Substitutions in an antibody Fv against a bacterial REP-associated tyrosine transposase

The starting design is an antibody Fv modeled against a bacterial REP-associated tyrosine transposase, possibly just one domain of that protein. Its light chain lies along a target helix, while its heavy chain covers an adjoining strand and reaches a second helix.

Target sequence: RYYIKGGTWFFTVNLRNRRSHLLTSQFQALRNAIIKVKRDRPFEINAWVVLPEHMHCIWTLPEGDDDFSSRWREINKQFTHACGLKNIWQPRFWEHAIRNTKDYRHHVDYIYINPVKHGWVKQVSDWPFST

Starting design: VH: QVQLQQSGPELVKPGASVKISCKASGYDFTDKFLSWVKQRPGEGPEWIGRILPLFGATSSTGKFKDKATLTADKSSNTAYIHLSSLTSEDSAVYFCARPRIGRGFGYWGQGTTLTVSS VL: DIQMTQSPASLSASVGEAVTITCRLSENIDIDVAWYQQKQGKSPQLLVYRTSKLAEGVPSRFSGSGSGTQFSLKINSLQPEDFGTYYCQHDFFNLFTFGGGTKLEIK

Modelled complex:
Amino acid sequence: RYYIKGGTWFFTVNLRNRRSHLLTSQFQALRNAIIKVKRDRPFEINAWVVLPEHMHCIWTLPEGDDDFSSRWREINKQFTHACGLKNIWQPRFWEHAIRNTKDYRHHVDYIYINPVKHGWVKQVSDWPFST
Amino acid sequence: QVQLQQSGPELVKPGASVKISCKASGYDFTDKFLSWVKQRPGEGPEWIGRILPLFGATSSTGKFKDKATLTADKSSNTAYIHLSSLTSEDSAVYFCARPRIGRGFGYWGQGTTLTVSS
Amino acid sequence: DIQMTQSPASLSASVGEAVTITCRLSENIDIDVAWYQQKQGKSPQLLVYRTSKLAEGVPSRFSGSGSGTQFSLKINSLQPEDFGTYYCQHDFFNLFTFGGGTKLEIK
């Protein structure tokens, strides 16, 4: 075995309109887009939080597969289409390869603990992606 | 060949704790998820949670959040489930199982029977 | 919450017959299911993943199908070794849920 493609990744993905509530107001459409892409291009969700205009998550990709870009492209496309909109996403997302246990814990904390001041933390605990 | 070898049966008193082990061989233990599953007599399997040993990253259902602690020892290729404050409802067979992403749980340990009895 | 309901809870059939076991989800969430066989005192064994894909070494008399809220496992030409309990299972955002089971007894 040589190079292992896959790994565990942290992402931040944003809408263009930073005052939008679209991700939470259309949460069902977002959930459906994620389910559809996960079915076609499998990955595991370690943690996920959805805020009104951006989201953070940690994924683990299958062994030999590093194509998080195609997965995000399709999620974003499916959601945008389901909402009947165009060009709603920022063109770039943030990605970070998780390197070690400390790094992993830091990003999990960022997902769940750091947004506590935004007023969404109580609703995040009721969110099915809070695990 | 993938093998998951679990520790032997446990008989414990209510209120005690127990630690069940699952030793993995035949694959790279550190970068693959490993799950734990509970099955009470006459009932279907119930997923407890999983660990990614490389980072010690765990997730579990709310039902087991305060009951079960999942750990792994990368040097010995061994995963553990620690069950605390045991009651008779914890009496069950506990399985470790290795999922393949997108392909279900293809590999299972032999199961460890836990009996909680006064 | 996505609930899974298996039916029938138990079933008896003769060797050579075809049987169908169903699994119903409480919502249409466009996911796949897996199916497992468990013999008394043994670990579950994967039969089908992604609704219709046979796991390695599983006889072709087993087949899975379904979509939406309703999924089926069919066993054609039932064999004596097919007795046991069958479970469906789905994966939904870090949650792995099994059905309550269908006990298959051979007449």

Residues are numbered sequentially along each chain, with no antibody numbering scheme. All structures here are computed, so every effect on binding is a prediction and not a measurement.

Light-chain F92 and F93 rest against the target helix carrying R31 and I35, and light-chain D30 and D32 form salt bridges with target R39. Heavy-chain F33, R50 and I101 surround target E44 on the strand, and heavy-chain F55 lies near target Y104. Each mutant is built on and compared with the template, the best design so far, which is initially the starting design.

We begin with light-chain I29L in CDR-L1, where the isoleucine only grazes target I35. When it is introduced into the template, predicted binding holds steady. Leucine keeps the same marginal contact, as befits a swap between similar hydrophobic side chains, and heavy-chain F55 additionally touches target R99. The template is unchanged.

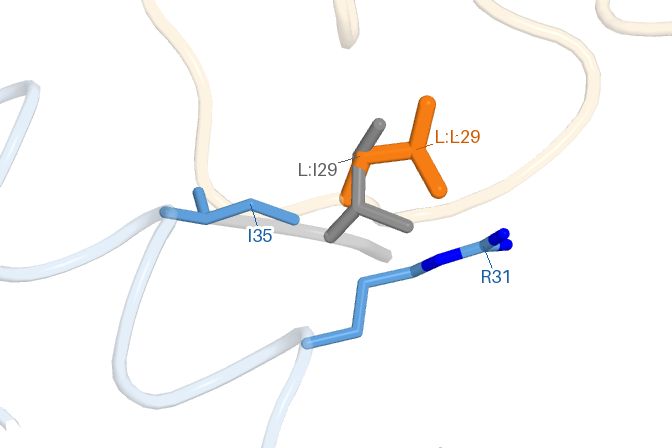
Light-chain I29L near target R31 and I35, with the old side chain in gray, the new one in orange and target residues in blue. Only one of the repeated predictions is pictured each time, with dashes for its possible hydrogen bonds; the text goes by what most predictions agree on, which may be fewer bonds.

Heavy-chain F33L/light-chain F93I changes two aromatic residues. F33 in CDR-H1 contacts target E44 and T60, and F93 in CDR-L3 sits among target R31, I34, I35 and I45. Next to the template, this mutant is predicted to bind far worse, and it has no reliable docked position. Smaller aliphatic side chains may fail to fill the space of the rings, though either substitution could be responsible.

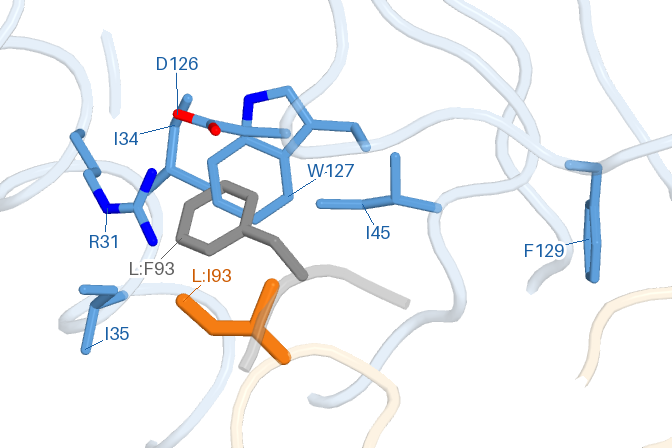
Light-chain F93I beside target R31, I34, I35 and I45.

In heavy-chain F55R/light-chain F92Y, the CDR-H2 phenylalanine starts out against target T8, I98, N100, T101 and Y104, and the CDR-L3 one against target R31 and I35. The pair is predicted to reduce affinity sharply, leaving the binding mode uncertain. Both substitutions bring polar groups to places held by nonpolar rings, which may be costly if those groups find no partners.

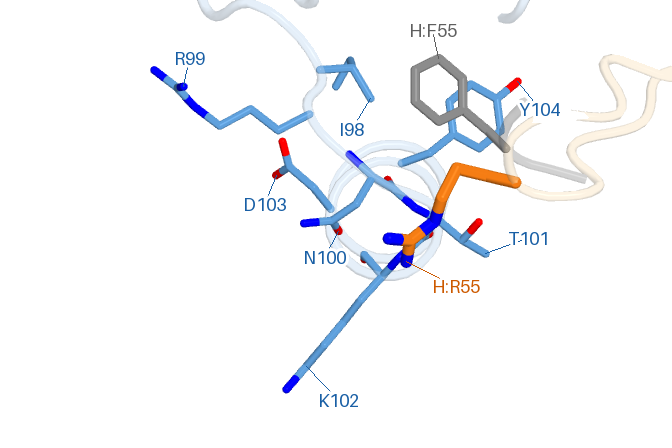
Heavy-chain F55R laid onto the earlier design's pose, near target I98, N100, T101 and Y104.

Heavy-chain F55Y/light-chain F93A alters the same CDR-H2 ring beside target Y104, along with the CDR-L3 ring that meets target I34, I35 and I45. With these in the template, predicted binding declines steeply and the complex cannot be modeled with confidence. Alanine gives up most of a hydrophobic side chain, a plausible cause, but the tyrosine hydroxyl may also contribute.

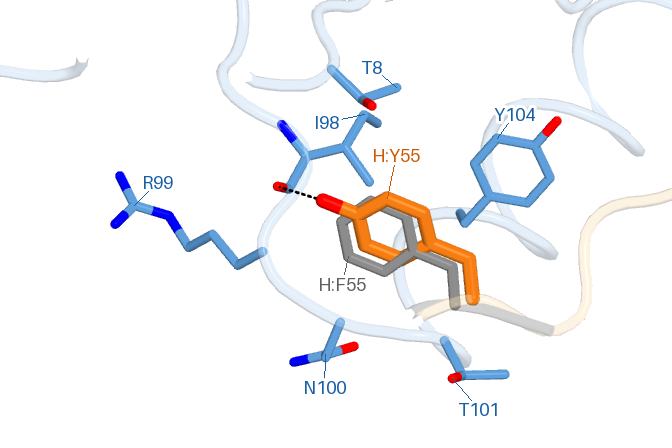
Heavy-chain F55Y among target T8, I98, T101 and Y104.

Light-chain D32Y replaces a CDR-L1 aspartate that lies against target R39 and forms a salt bridge with it. The mutant is predicted to bind about as well as the template. Tyrosine loses the salt bridge but keeps the contact, and an aromatic ring against arginine may make up the difference. The template retains D32.

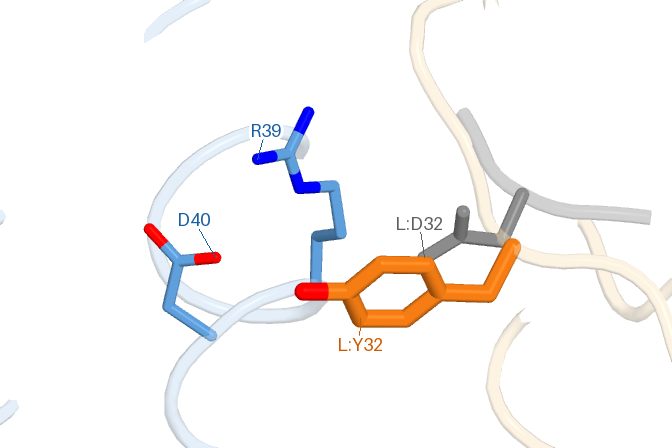
Light-chain D32Y with target R39 and D40.

Light-chain I29D returns to the isoleucine that just brushes target I35. This is computed to be a strongly affinity-reducing change, with no dependable pose. So slight a contact does not explain the loss. Since leucine is tolerated, the position probably needs a hydrophobic side chain to support CDR-L1.

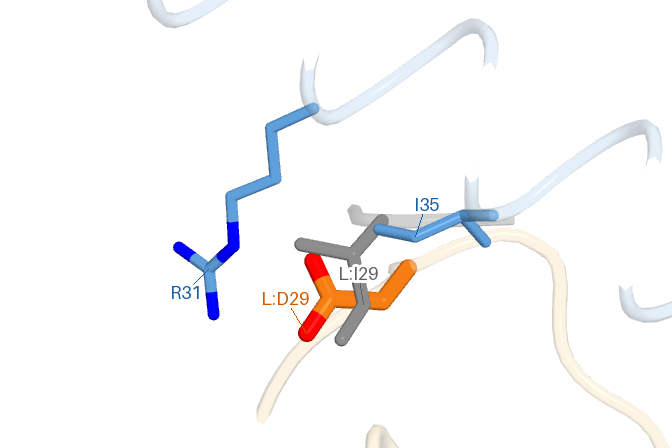
Light-chain I29D near target R31 and I35.

Heavy-chain I101D/light-chain F93I combines a change in CDR-H3, where I101 touches target P42, F43, E44, T60 and P62, with another replacement of the ring beside target I35. When the pair is introduced, predicted binding falls greatly and no clear docking emerges. Aspartate would put a negative charge on a largely nonpolar patch next to E44. However, F93I also appears in an earlier unfavorable pair, so the blame cannot be divided.

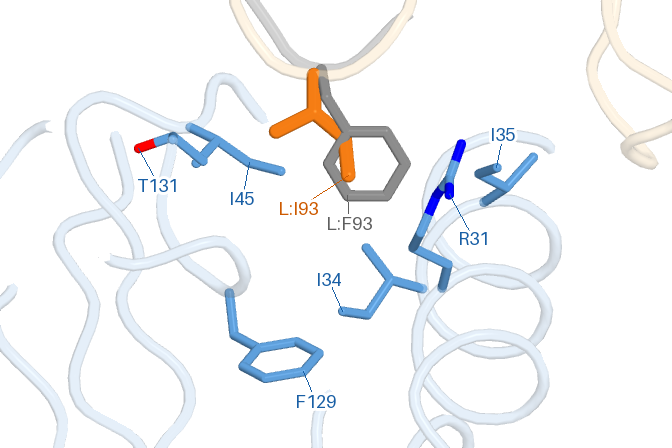
Light-chain F93I facing target R31, I34, I35 and I45.

Heavy-chain D31Y/L52F involves D31 in CDR-H1, which has no consistent target contact, and L52 in CDR-H2, which lightly touches target T8, N46 and T60. Next to the template, the mutant is expected to bind much worse, and its placement is unresolved. The bulkier rings might crowd the interface or disturb the loops, but the original contacts offer little explanation.

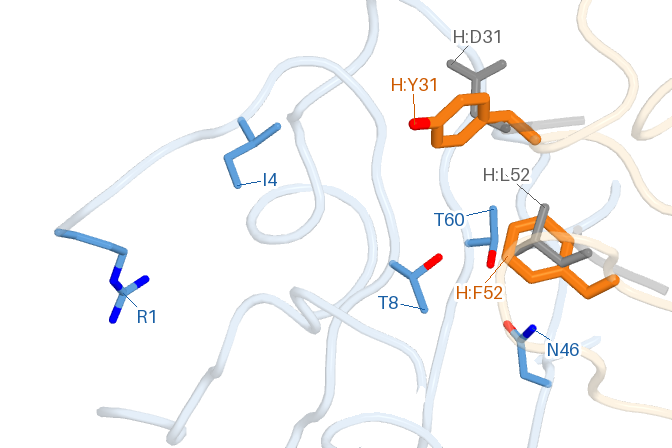
Heavy-chain D31Y and L52F with target R1, I4, T8, N46 and T60.

Heavy-chain G56D adds a side chain in CDR-H2, where glycine makes no lasting contact with the target. It is predicted to enhance affinity. The aspartate forms a salt bridge with target R105 on the second helix, and neighboring heavy-chain F55 gains contact with target R99. The likely benefit is a new charge pair that sacrifices no existing contact. This mutant becomes the template.

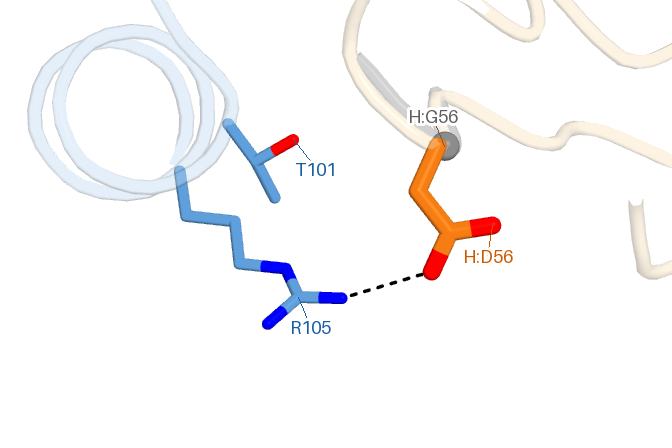
Heavy-chain G56D with target T101 and R105.

Light-chain D32P again replaces the aspartate paired with target R39. When it enters the new template, predicted binding declines. Proline still touches R39 but cannot form the salt bridge. Elsewhere, the heavy-chain L54 backbone gains a hydrogen bond to target T101, light-chain F93 reaches target W127, and heavy-chain F55 loses target R99. Unlike tyrosine, proline offers no aromatic face in exchange for the charge, and it may also strain the loop.

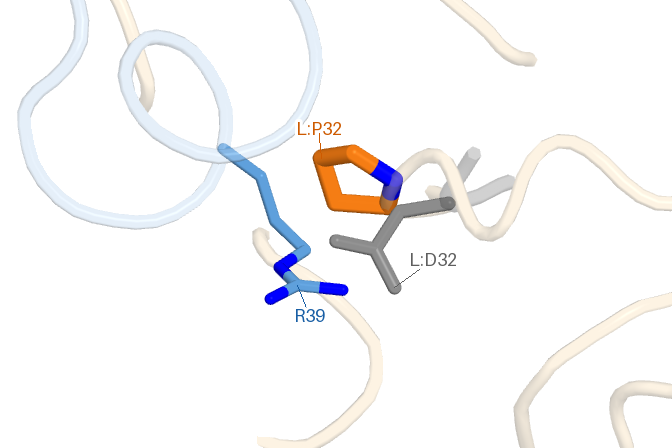
Light-chain D32P beside target R39.

Heavy-chain I101M changes the CDR-H3 residue covering target P42, F43, E44, T60 and P62. Next to the template, it is predicted to bind about equally well. Methionine keeps these contacts and adds target L61, while light-chain I31 settles against target I35 and light-chain R50 pairs with target D40. The patch seems to accept either hydrophobic side chain, and extra contacts need not mean better predicted binding. I101 stays.

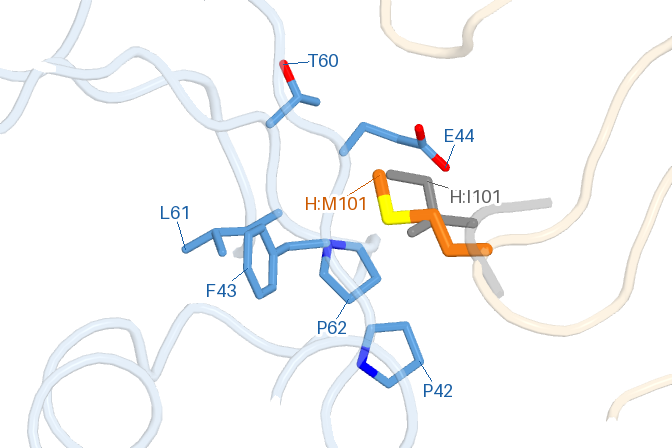
Heavy-chain I101M against target P42, F43, E44, T60, L61 and P62.

Heavy-chain R50Y/light-chain F92M replaces the CDR-H2 arginine that forms a salt bridge with target E44, and the ring lying on target R31 and I35. The combination is predicted to reduce affinity severely, and its orientation on the target is uncertain. Leaving E44 without its positive partner is a plausible cause, as is losing the flat ring on the helix.

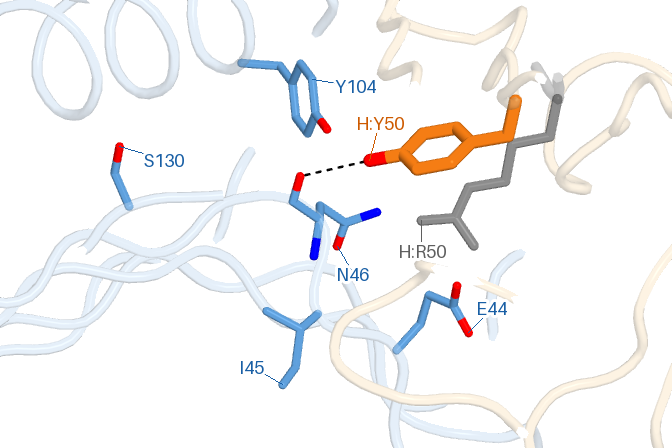
Heavy-chain R50Y near target E44, I45 and N46.

Light-chain D32K reverses the charge of the aspartate that pairs with target R39. When it is introduced, modeled binding weakens. Lysine touches R39 without a salt bridge, and the heavy-chain L54 backbone gains a hydrogen bond to target T101. Repulsion between lysine and arginine is the likely cost. Taken together, the substitutions here suggest that R39 favors an acidic or aromatic neighbor.

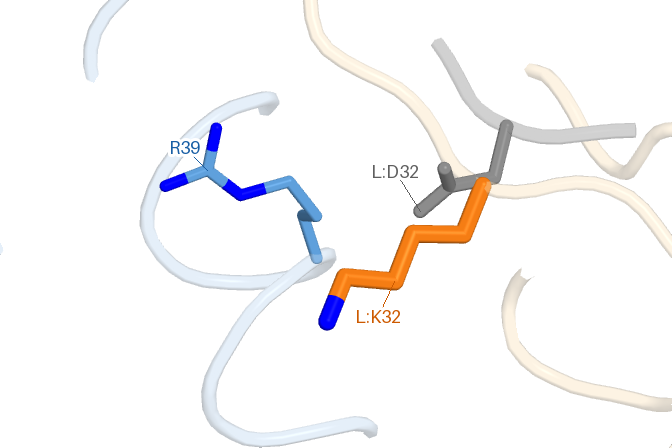
Light-chain D32K beside target R39.

Heavy-chain P99L changes a CDR-H3 proline that has no regular contact with the target. Next to the template, this mutant is predicted to bind better. Leucine reaches target E44, and light-chain F93 picks up target W48. The leucine may fill a gap along the nonpolar stem of the glutamate, and removing proline may also let the loop adjust. P99L joins G56D in the template.

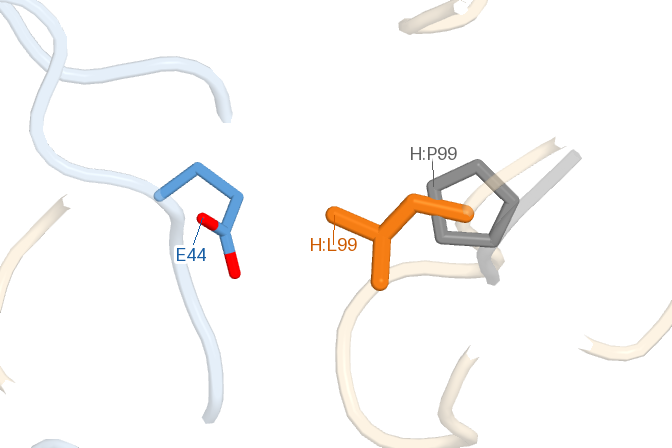
Heavy-chain P99L with target E44.

Light-chain D32Y/F92Y puts tyrosine in place of both the aspartate paired with target R39 and the phenylalanine on target R31 and I35. This is predicted to be a large affinity-reducing change, with no trustworthy bound arrangement. D32Y alone is neutral in the starting design, so suspicion falls on F92Y, whose hydroxyl may fit poorly against the helix. F92Y is never tested alone, however, and the template has since changed.

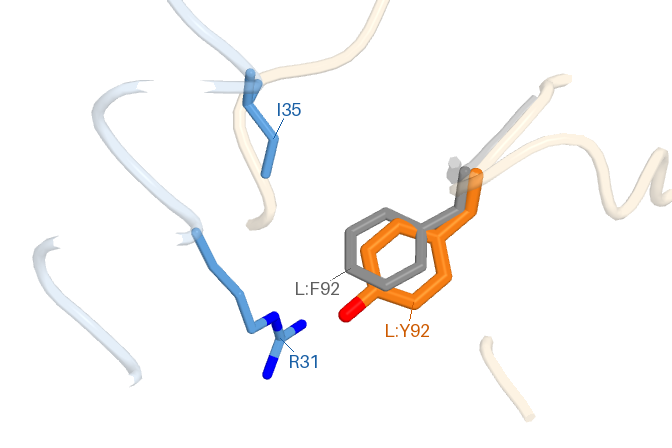
Light-chain F92Y laid onto the earlier design's pose, beside target R31 and I35.

Light-chain D91N/N94F changes two CDR-L3 residues. D91 forms a salt bridge with target K38 but also sits near the like charge of target E44, while N94 now only skims target I45, N46 and T131. When the pair is introduced, predicted binding improves. N91 hydrogen-bonds to K38, and F94 rests against target I45 and P128. Light-chain E27 gains a salt bridge with target R31, and light-chain F93 gains a backbone hydrogen bond to K38 while losing target W48. Relief of repulsion or added hydrophobic contact could explain the gain. Both substitutions enter the template.

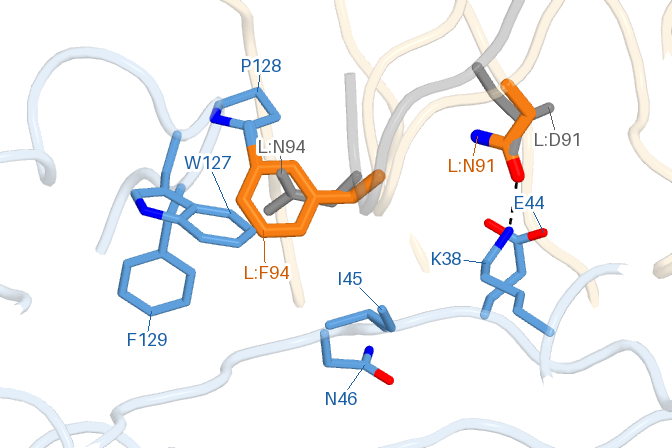
Light-chain D91N and N94F with target K38, E44, I45 and P128.

Light-chain F94N reverts the ring on target I45 and P128 while keeping N91. Next to the template, it is predicted to bind about as well. Asparagine again makes only glancing contact with target I45, N46 and T131, and the light-chain F93 backbone loses its bond to target K38. This suggests that D91N supplies most of the preceding gain, probably by removing a negative charge near E44 while still engaging K38. The template keeps F94.

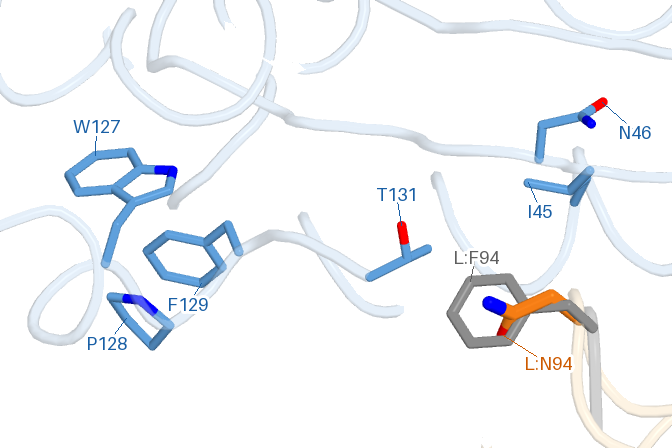
Light-chain F94N near target I45, N46, P128 and T131.

The best design overall carries heavy-chain G56D/P99L and light-chain D91N/N94F. It is predicted to bind far better than the starting design, with a confidently modeled interface.

Final design: VH: QVQLQQSGPELVKPGASVKISCKASGYDFTDKFLSWVKQRPGEGPEWIGRILPLFDATSSTGKFKDKATLTADKSSNTAYIHLSSLTSEDSAVYFCARLRIGRGFGYWGQGTTLTVSS VL: DIQMTQSPASLSASVGEAVTITCRLSENIDIDVAWYQQKQGKSPQLLVYRTSKLAEGVPSRFSGSGSGTQFSLKINSLQPEDFGTYYCQHNFFFLFTFGGGTKLEIK

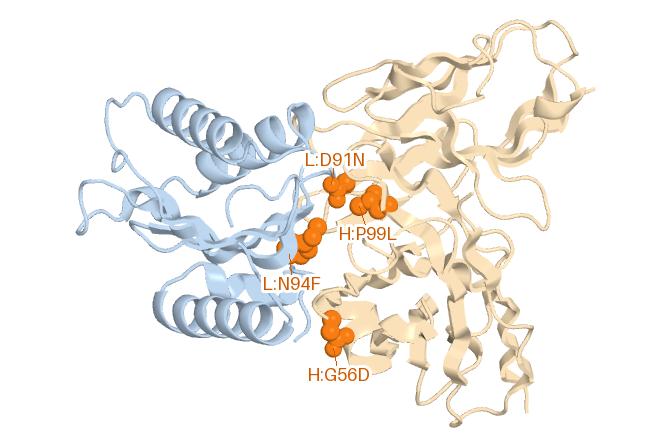
The final complex, with the target in pale blue, the binder in pale orange and the side chains that differ from the start as orange spheres.

For this target, the predictions favor keeping phenylalanine at light-chain 92 and 93 against the R31 to I35 stretch of helix, at heavy-chain 55 near target I98 and Y104, and at heavy-chain 33 beside target E44 and T60. They also favor keeping heavy-chain R50 paired with target E44. The evidence for these positions comes from double mutants, so their individual importance remains uncertain.

Around target E44, the predictions favor leucine at heavy-chain 99, isoleucine or methionine at heavy-chain 101, and a neutral hydrogen-bonding residue at light-chain 91 for target K38. Target R105 is best met by aspartate at heavy-chain 56, and target R39 by aspartate or tyrosine at light-chain 32. Light-chain 29 suits isoleucine or leucine, and light-chain 94 accepts phenylalanine or asparagine. The predictions argue against negative charge near target E44 or at light-chain 29, lysine or proline facing target R39, combined aromatic substitutions at heavy-chain 31 and 52, and making the original interface phenylalanines smaller or more polar.